# Minibinder variants against a GYD domain-containing protein

Target, a GYD domain-containing protein from Alphaproteobacteria: MHKYVVLGKTSKEFSSSMVSKPQNRKEIVAPFVESLGGNLLEMLYLNHPEISAVAILEGPNDEAVASMTGIIKASGMFDDLNWYRAFDSGELKQIYEVASTKMTEYVSARSFVEND

Starting minibinder, 63 residues: SMNRENLIKKAVIKPADDGGYIVEPITHKGVIFDFPFKTLQQAQEFKALVETAKKIADRAANN

Structure prediction before any mutation:
């Protein structure tokens, strides 16, 4: 399972629906995310004109998360909805350990060519 | 973790009381949400998106 951050702008329909029938949206969205192979970790709402919703979720791959968010966007509750693969601090360290190894190989190869 | 009993089994289209249409994703636990649409074509297009997402989720569950 990979971690993802989802950033969205809630639509007028979202706001109208919530005023008309207030709901805990995390409780509604979590079973839907699970029904498509994910796990909803957090759902937050912001007083910001362009990014009014933030979700943190786990998904099995990019394609699954793209299809989840595509369906949610197609439902009309968001004017904009974008997903981003995320890495925790441990995963980021591992990524840079690989990069550090590759940099050493690059520097060595470049030094060899330049000295010849 | 993925819970297989929570996965979508199918999606169905039902008529709504207002003359529109409802798409219902269904799991082993039942209907999880009703997605309303004004036209049958819109409901059919949405159902196809759900079915595509179901295939992706099923493939991931089998890996």
């Amino acid at each position: 399972m990979h971690k993802y951050v989802v950033l969205g702008k809630t639509s007028k329909e979202f706001s109208s629906s919530m005023v008309s029938k207030p709901q805990n949206r995390k409780e509604i969205v979590a079973p839907f995310v699970e029904s498509l192979g994910g796990n909803l970790l957090e759902m937050l709402y912001l007083n910001h004109p362009e990014i009014s919703a933030v979700a943190i979720l786990e998904g099995p791959n990019d394609e699954a998360v793209a299809s989840m968010t595509g369906i949610i966007k197609a439902s009309g509750m968001f004017d904009d909805l974008n997903w981003y693969r995320a890495f925790d601090s441990g995963e980021l360290k591992q990524i840079y350990e690989v990069a550090s190894t590759k940099m050493t190989e690059y520097v060595s190869a470049r030094s060899f060519v330049e000295n010849d | 973790s993925m819970n297989r009993e929570n996965l979508i089994k199918k999606a169905v289209i039902k008529p709504a009381d207002d003359g529109g249409y409802i798409v219902e994703p269904i799991t082993h636990k039942g209907v999880i949400f009703d997605f309303p649409f004004k036209t049958l074509q819109q409901a059919q297009e949405f159902k196809a998106l759900v079915e595509t997402a179901k295939k992706i989720a099923d493939r991931a569950a089998n890996n």

The site is largely helical. One stretch of the target presents Ile28, Pro31, Phe32, Glu34, Ser35 and Leu36, and another presents Glu63, Ala64, Ile71, Ala74 and Ser75. Its loops add Gly37 and Pro60. Every structure and binding outcome described here is a computational prediction, with no measurement behind it.

The starting binder meets this surface with its N-terminal loop, its helix, and its third strand together with the preceding loop. Most contacts are nonpolar packing, but binder Ile8 also makes a backbone-to-backbone hydrogen bond with target Ser35, and binder Arg59 forms a salt bridge with target Glu63.

Each mutant is built on and compared with the reference, the best design so far. Below, residues belong to the binder unless marked as the target's.

## 1. Leu49Tyr

The Leu49Tyr mutant is predicted to engage the target less strongly than the reference, here the starting design. Leu49, in the helix, only grazes target Ile71 and Ala74. With tyrosine, the binder cannot be placed reliably. A larger, more polar ring may fit poorly beside this nonpolar patch.

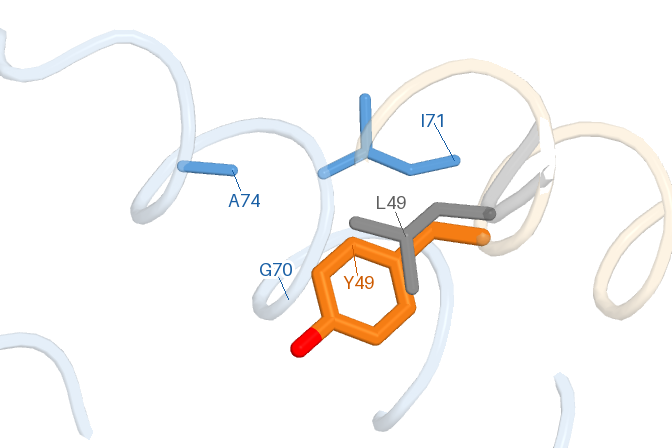
Leu49Tyr, with the old side chain in gray, the new one in orange, and target Gly70, Ile71 and Ala74 in blue. Only one of the repeated predictions is pictured each time, with dashes for its possible hydrogen bonds; the text counts only contacts that most of the models share.

## 2. Phe33Ile/Phe37Trp

With Phe33Ile/Phe37Trp in place, the binder is expected to outbind the reference. Both positions lie in the third strand. Phe33 rests against target Ile28, whereas Ile33 only brushes target Ile28 and Phe32. Phe37 hardly reaches target Ala74, but the larger tryptophan packs against target Ala74 and Ser75. Elsewhere, Pro25 gains contact with target Phe32, and Asn6 leaves target Glu34.

The indole's extra reach is a plausible benefit, although the mutations are not tested separately here. Both are carried forward.

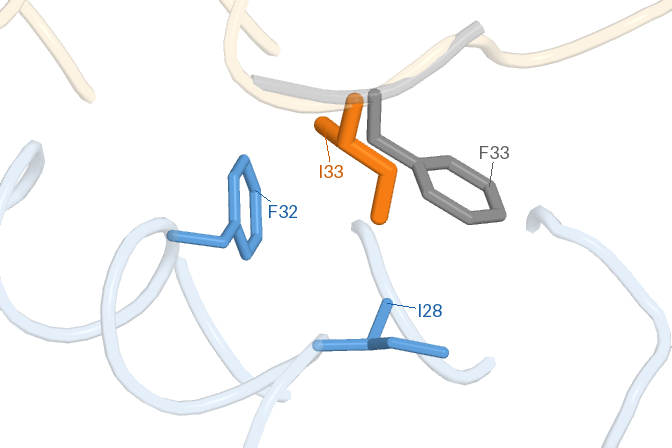
Phe33Ile beside target Ile28 and Phe32.

## 3. Ser1Tyr/Leu7Phe/Phe35Ala

Computed binding strength for Ser1Tyr/Leu7Phe/Phe35Ala is far lower than for the reference. In the N-terminal loop, Ser1 lightly touches target Met1, and Leu7 skims the target from Glu34 to Gly37. Phe35, in the third strand, sits against target Phe32 and Ser75. The mutant gives no dependable complex. Removing that ring could leave a gap, though the new loop aromatics may also interfere.

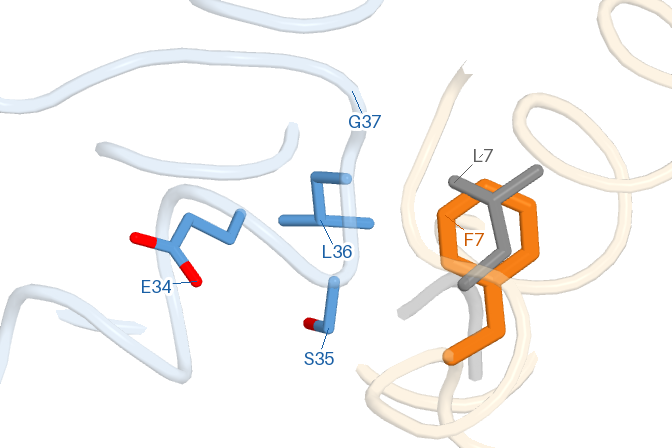
Leu7Phe with target Glu34, Ser35, Leu36 and Gly37.

## 4. Met2Ile

The Met2Ile mutant is modelled as engaging the target more strongly than the reference does. Both side chains pack against target Gly37 and Pro60. Asn6 regains target Glu34, while Pro25 loses target Phe32. Branched isoleucine is less flexible than methionine and may steady the N-terminal loop while keeping its nonpolar contact. This mutant becomes the reference.

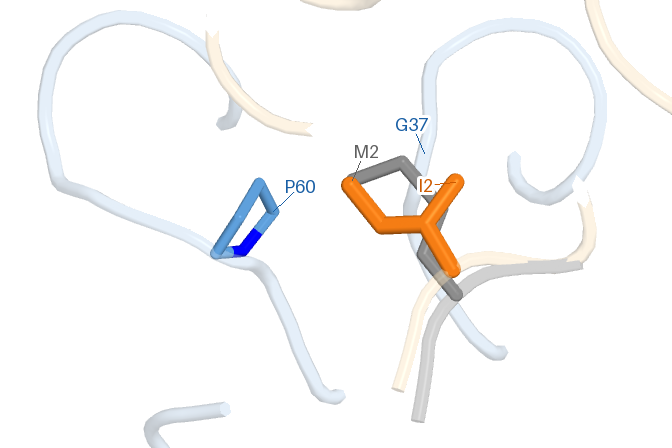
Met2Ile next to target Gly37 and Pro60.

## 5. Ile33Phe/Ala53Gly

With Ile33Phe/Ala53Gly, the binder is predicted to underperform the reference by a wide margin. In the current reference, Ile33 packs against target Ile28, and Ala53 in the helix meets target Leu36. The mutant's position on the target is uncertain. Glycine removes a contacting methyl group and tends to destabilize helices, which could contribute alongside the change at 33.

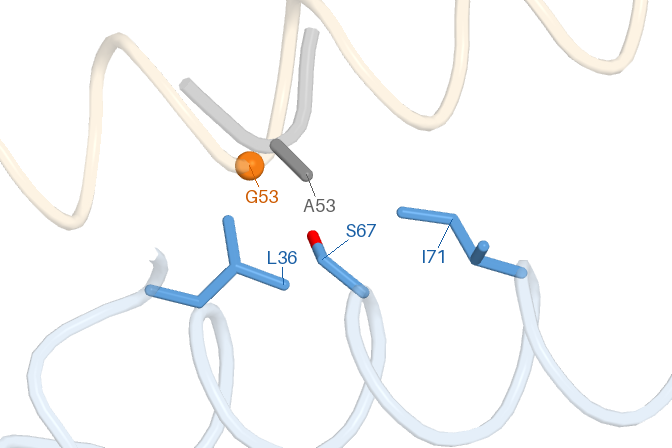
Ala53Gly with target Leu36, Ser67 and Ile71.

## 6. Ile33Phe/Val50Ile/Ala53Gly

Predicted binding for Ile33Phe/Val50Ile/Ala53Gly is much weaker than for the reference. This repeats the previous pair and enlarges Val50, a helix residue lying against target Ile71. Again no trustworthy arrangement emerges, so an extra carbon at 50 does not appear to compensate for the other changes.

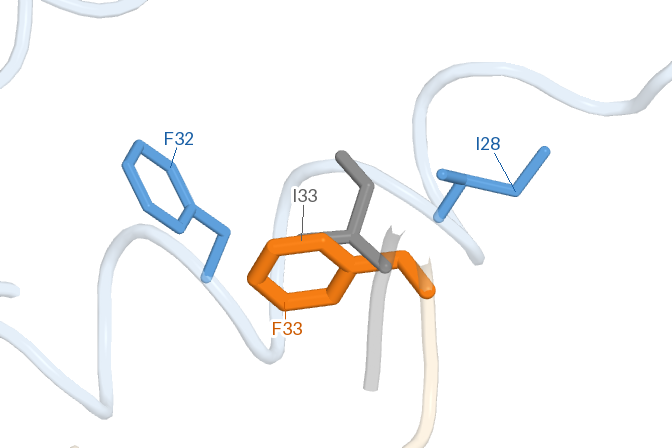
Ile33Phe near target Ile28 and Phe32, with the mutant laid onto the earlier design's pose.

## 7. Ile56Val/Ala57Val

The Ile56Val/Ala57Val mutant is computed to engage the target far less strongly than the reference. Both helix positions keep their partners: target Glu63 and Ala64 for residue 56, and target Leu36 for residue 57. However, the salt bridge from Arg59 to target Glu63 disappears. Shrinking one side chain and enlarging its neighbour may shift the helix end enough to separate the charges, and valine suits a helix less well than alanine.

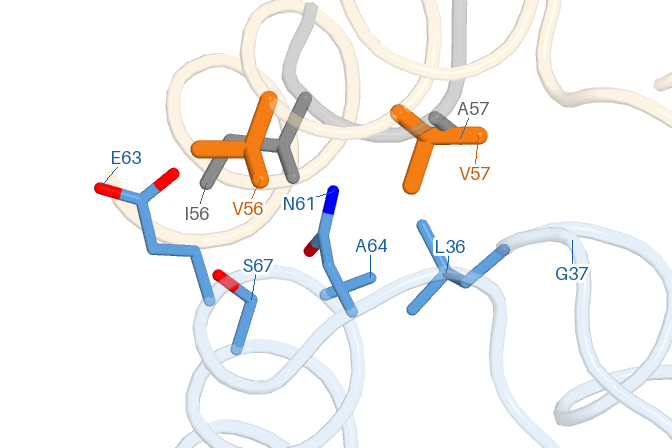
Ile56Val/Ala57Val among target residues including Leu36, Glu63 and Ala64.

## 8. Ile33Phe/Val50Ala/Lys55Glu

With Ile33Phe/Val50Ala/Lys55Glu in place, the binder is expected to fall far short of the reference. Ile33 and Val50 contact target Ile28 and Ile71 respectively, while Lys55, in the helix, has no consistent target partner. The new contacts cannot be assigned. Alanine may leave target Ile71 less covered, but that effect is inseparable from the added ring and the charge reversal.

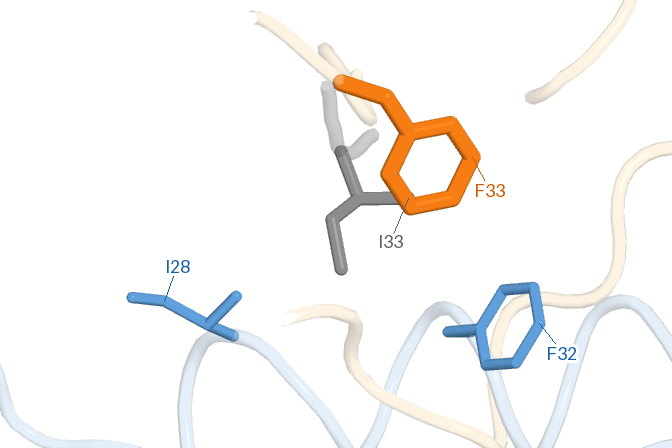
Ile33Phe with target Ile28 and Phe32, the mutant superimposed on the earlier design's pose.

## 9. Ile2Leu/Asn6Tyr/Leu49Val

Modelled binding strength for Ile2Leu/Asn6Tyr/Leu49Val is far below that of the reference. Beforehand, Ile2 meets target Gly37 and Pro60, Asn6 meets target Glu34, and Leu49 grazes target Ile71 and Ala74. The mutations reshape the loop and helix surfaces at once, and without a credible bound structure the cause remains open.

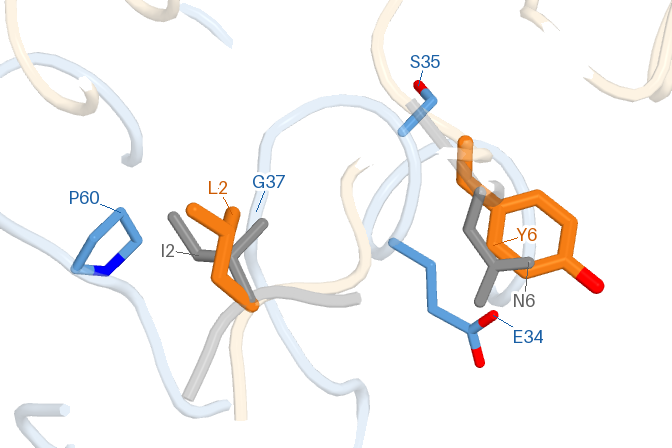
Asn6Tyr and Ile2Leu with target Glu34, Ser35, Gly37 and Pro60.

## 10. Ile33Phe

The Ile33Phe mutant is predicted to engage the target less strongly than the reference. Either side chain packs against target Ile28, but Phe46 in the helix loses target Ser75. In this background, the ring seems to add bulk without useful new packing. The drop is smaller than in mutants 5, 6 and 8, suggesting that their other mutations carry costs too.

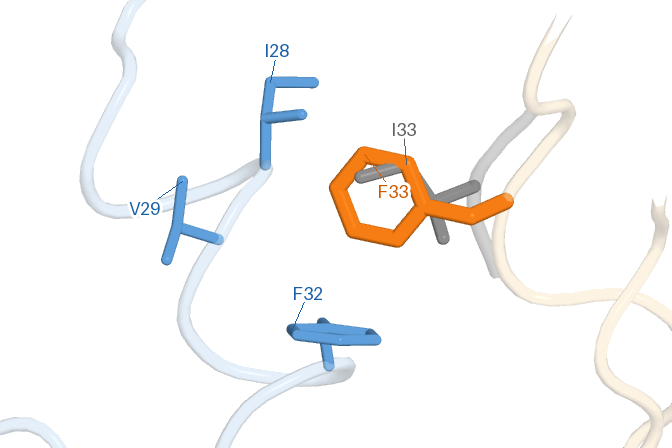
Ile33Phe beside target Ile28, Val29 and Phe32.

## 11. Val12Thr/Gln42Glu

With Val12Thr/Gln42Glu, the binder is computed to underperform the reference severely. Neither Val12, in the first strand, nor Gln42, in the helix, touches the target consistently, and the mutant has no well-defined placement. Contacts do not explain this result. A new hydroxyl or negative charge might disturb the binder's own fold.

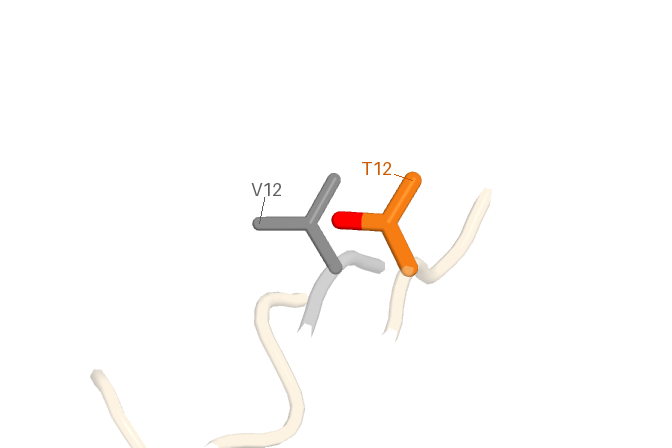
Val12Thr, with no target residue close enough to be drawn.

## 12. Ile2Thr/Thr27Phe

Expected binding strength for Ile2Thr/Thr27Phe is much lower than for the reference. Ile2 lies against target Gly37 and Pro60, while Thr27, in the second strand, just reaches target Ser35. No reliable binding mode is found for the mutant. Threonine may weaken the loop's nonpolar contact, phenylalanine may crowd its surroundings, or both.

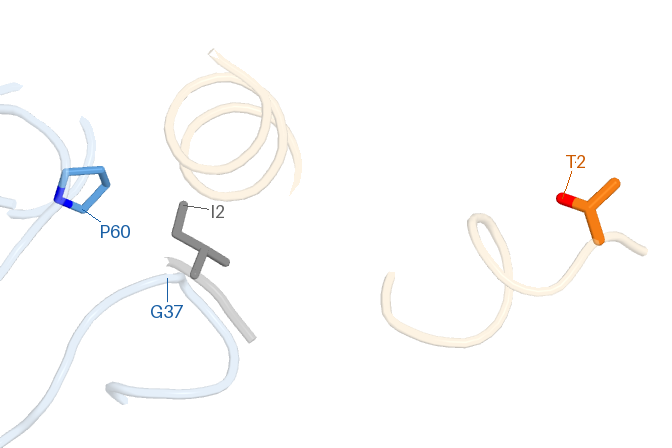
Ile2Thr near target Gly37 and Pro60, with the mutant overlaid on the earlier design's pose.

## 13. Ala11Val/Val31Ile/Ile33Phe

The Ala11Val/Val31Ile/Ile33Phe mutant is predicted to engage the target far more strongly than the reference. Position 11, in the first strand, has no steady target contact before or after. At loop position 31, isoleucine gains a light touch on target Pro31. Residue 33 changes partners, leaving target Ile28 to pack against target Pro31, Phe32 and Ser35. Phe46 again loses target Ser75.

Because Ile33Phe alone is unfavorable, the gain depends on at least one of its companions. Their added bulk may adjust the binder's packing so that the ring settles on a broader patch. All three mutations are carried forward.

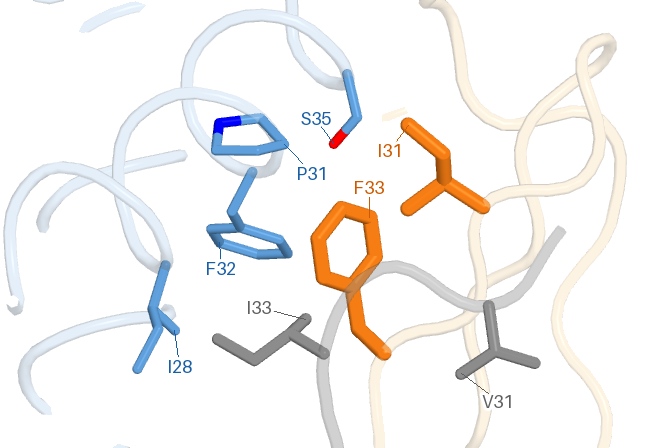
Ile33Phe and Val31Ile with target Ile28, Pro31, Phe32 and Ser35.

## 14. Phe35Ile/Trp37Met/Ala53Phe

With Phe35Ile/Trp37Met/Ala53Phe in place, modelled binding falls far below the new reference. In that reference, Phe35 covers target Phe32 and Ser75, Trp37 meets target Ala74, and Ala53 meets target Leu36. The mutant cannot be positioned with confidence. The strand loses its broad rings at 35 and 37 while the helix gains one where space may be tight, and any of these could spoil the fit.

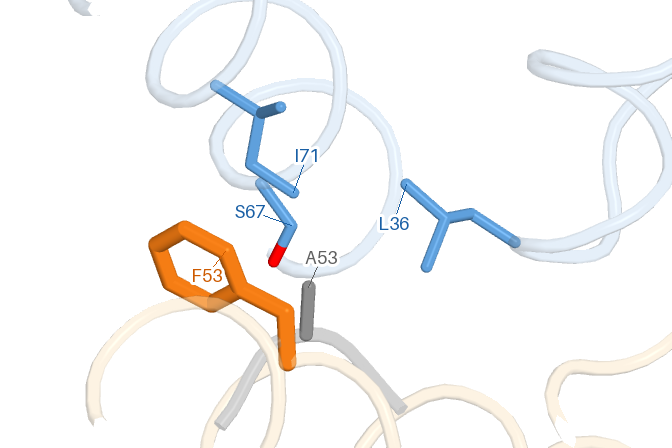
Ala53Phe with target Leu36, Ser67 and Ile71.

## 15. Ile31Glu

Predicted binding strength for Ile31Glu is about level with the reference. Glutamate, like isoleucine, only brushes target Pro31, and Phe46 recovers target Ser75. Tolerance of a charge suggests that this position is partly exposed and need not be hydrophobic. The reference keeps Ile31.

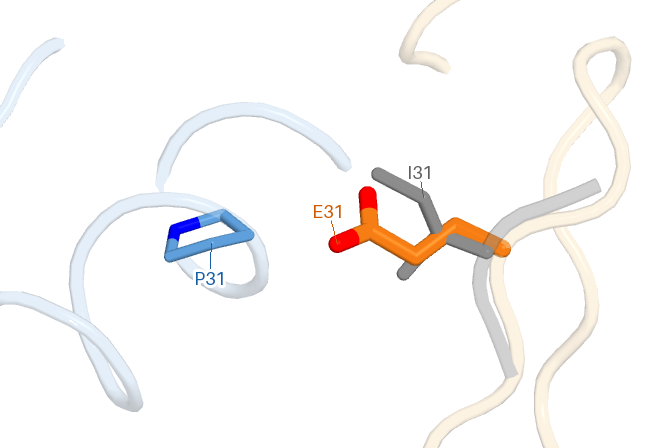
Ile31Glu next to target Pro31.

## 16. Phe46Asp/Lys54Ala

The Phe46Asp/Lys54Ala mutant is expected to engage the target less strongly than the reference. Phe46 packs against target Ile71 and Ala74, whereas aspartate retains only a glancing contact with the former. Further along the helix, residue 54 grazes target Leu36 either way. Phe35 trades target Ser75 for target Ile71, and Arg59 loses its salt bridge to target Glu63. A short, charged side chain probably suits this nonpolar patch poorly, although Lys54Ala may share the cost.

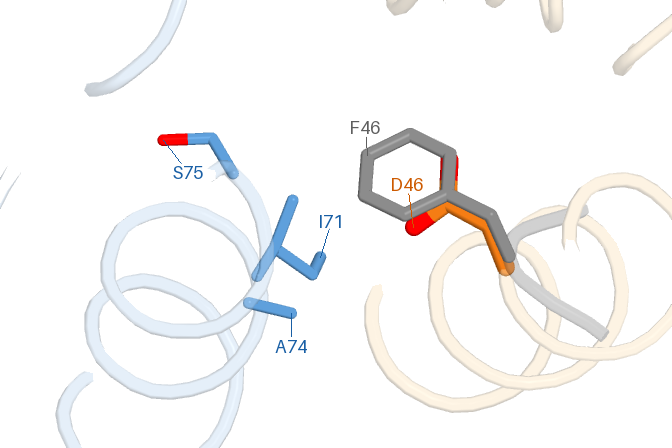
Phe46Asp with target Ile71, Ala74 and Ser75.

## 17. Ile8Thr/Phe33His

With Ile8Thr/Phe33His, the binder is predicted to underperform the reference greatly. Besides its backbone hydrogen bond, loop residue Ile8 packs against target Ser35 and Leu36, while Phe33 covers target Pro31, Phe32 and Ser35. The mutant's bound geometry is unresolved. Both replacements are smaller and more polar, so poorer packing is a plausible cause, even though threonine could in principle make the same backbone bond.

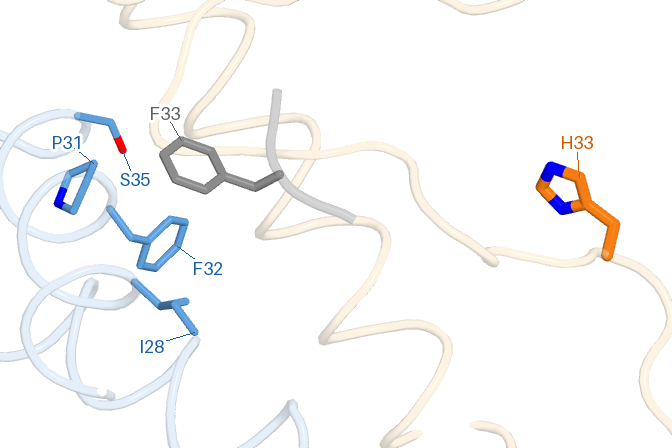
Phe33His near target Ile28, Pro31, Phe32 and Ser35, with the mutant laid onto the earlier design's pose.

## The best design and what the target favors

The best design of the series is mutant 13: SINRENLIKKVVIKPADDGGYIVEPITHKGIIFDFPWKTLQQAQEFKALVETAKKIADRAANN

It differs from the start by Met2Ile/Ala11Val/Val31Ile/Phe37Trp, with position 33 back at phenylalanine. Its predicted binding is far stronger than the starting design's, and its interface is modelled with confidence.

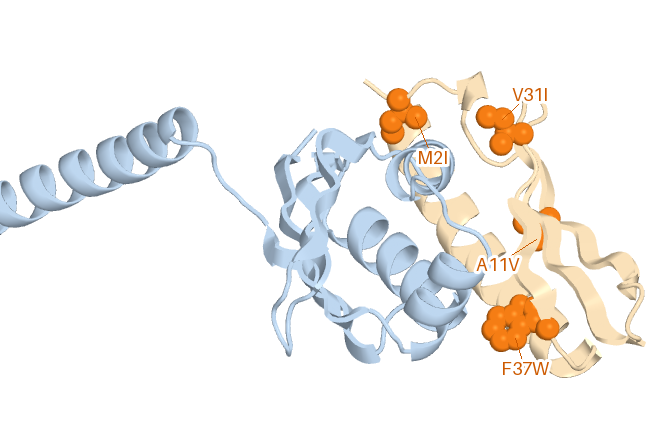
The whole final complex, with the target in pale blue, the binder in pale orange, and side chains that differ from the start as orange spheres.

The predictions favor a mostly nonpolar binding face. In the N-terminal loop, this means isoleucine at 2 against target Gly37 and Pro60, Asn6 against target Glu34, and Ile8 at target Ser35 and Leu36 with its backbone hydrogen bond intact.

On the third strand they favor aromatics: Phe33 over target Pro31, Phe32 and Ser35, Phe35 against target Phe32 and Ser75, and Trp37 at target Ala74. Phenylalanine's value at 33 depends on the surrounding binder sequence, while position 31 accepts isoleucine or glutamate.

Along the helix, the favored design places hydrophobic Phe46, Leu49 and Val50 around target Ile71, and small alanines at 53 and 57 against target Leu36. Ile56 meets target Glu63 and Ala64, Ala60 meets target Pro60, and positively charged Arg59 pairs with target Glu63.

The predictions disfavor tyrosine at 49. With less certainty, since the mutations come in combinations, they also argue against shrinking the aromatics at 35, 37 and 46, putting polar side chains at 2, 8, 33 or 46, replacing the alanines at 53 and 57, and disturbing the salt bridge.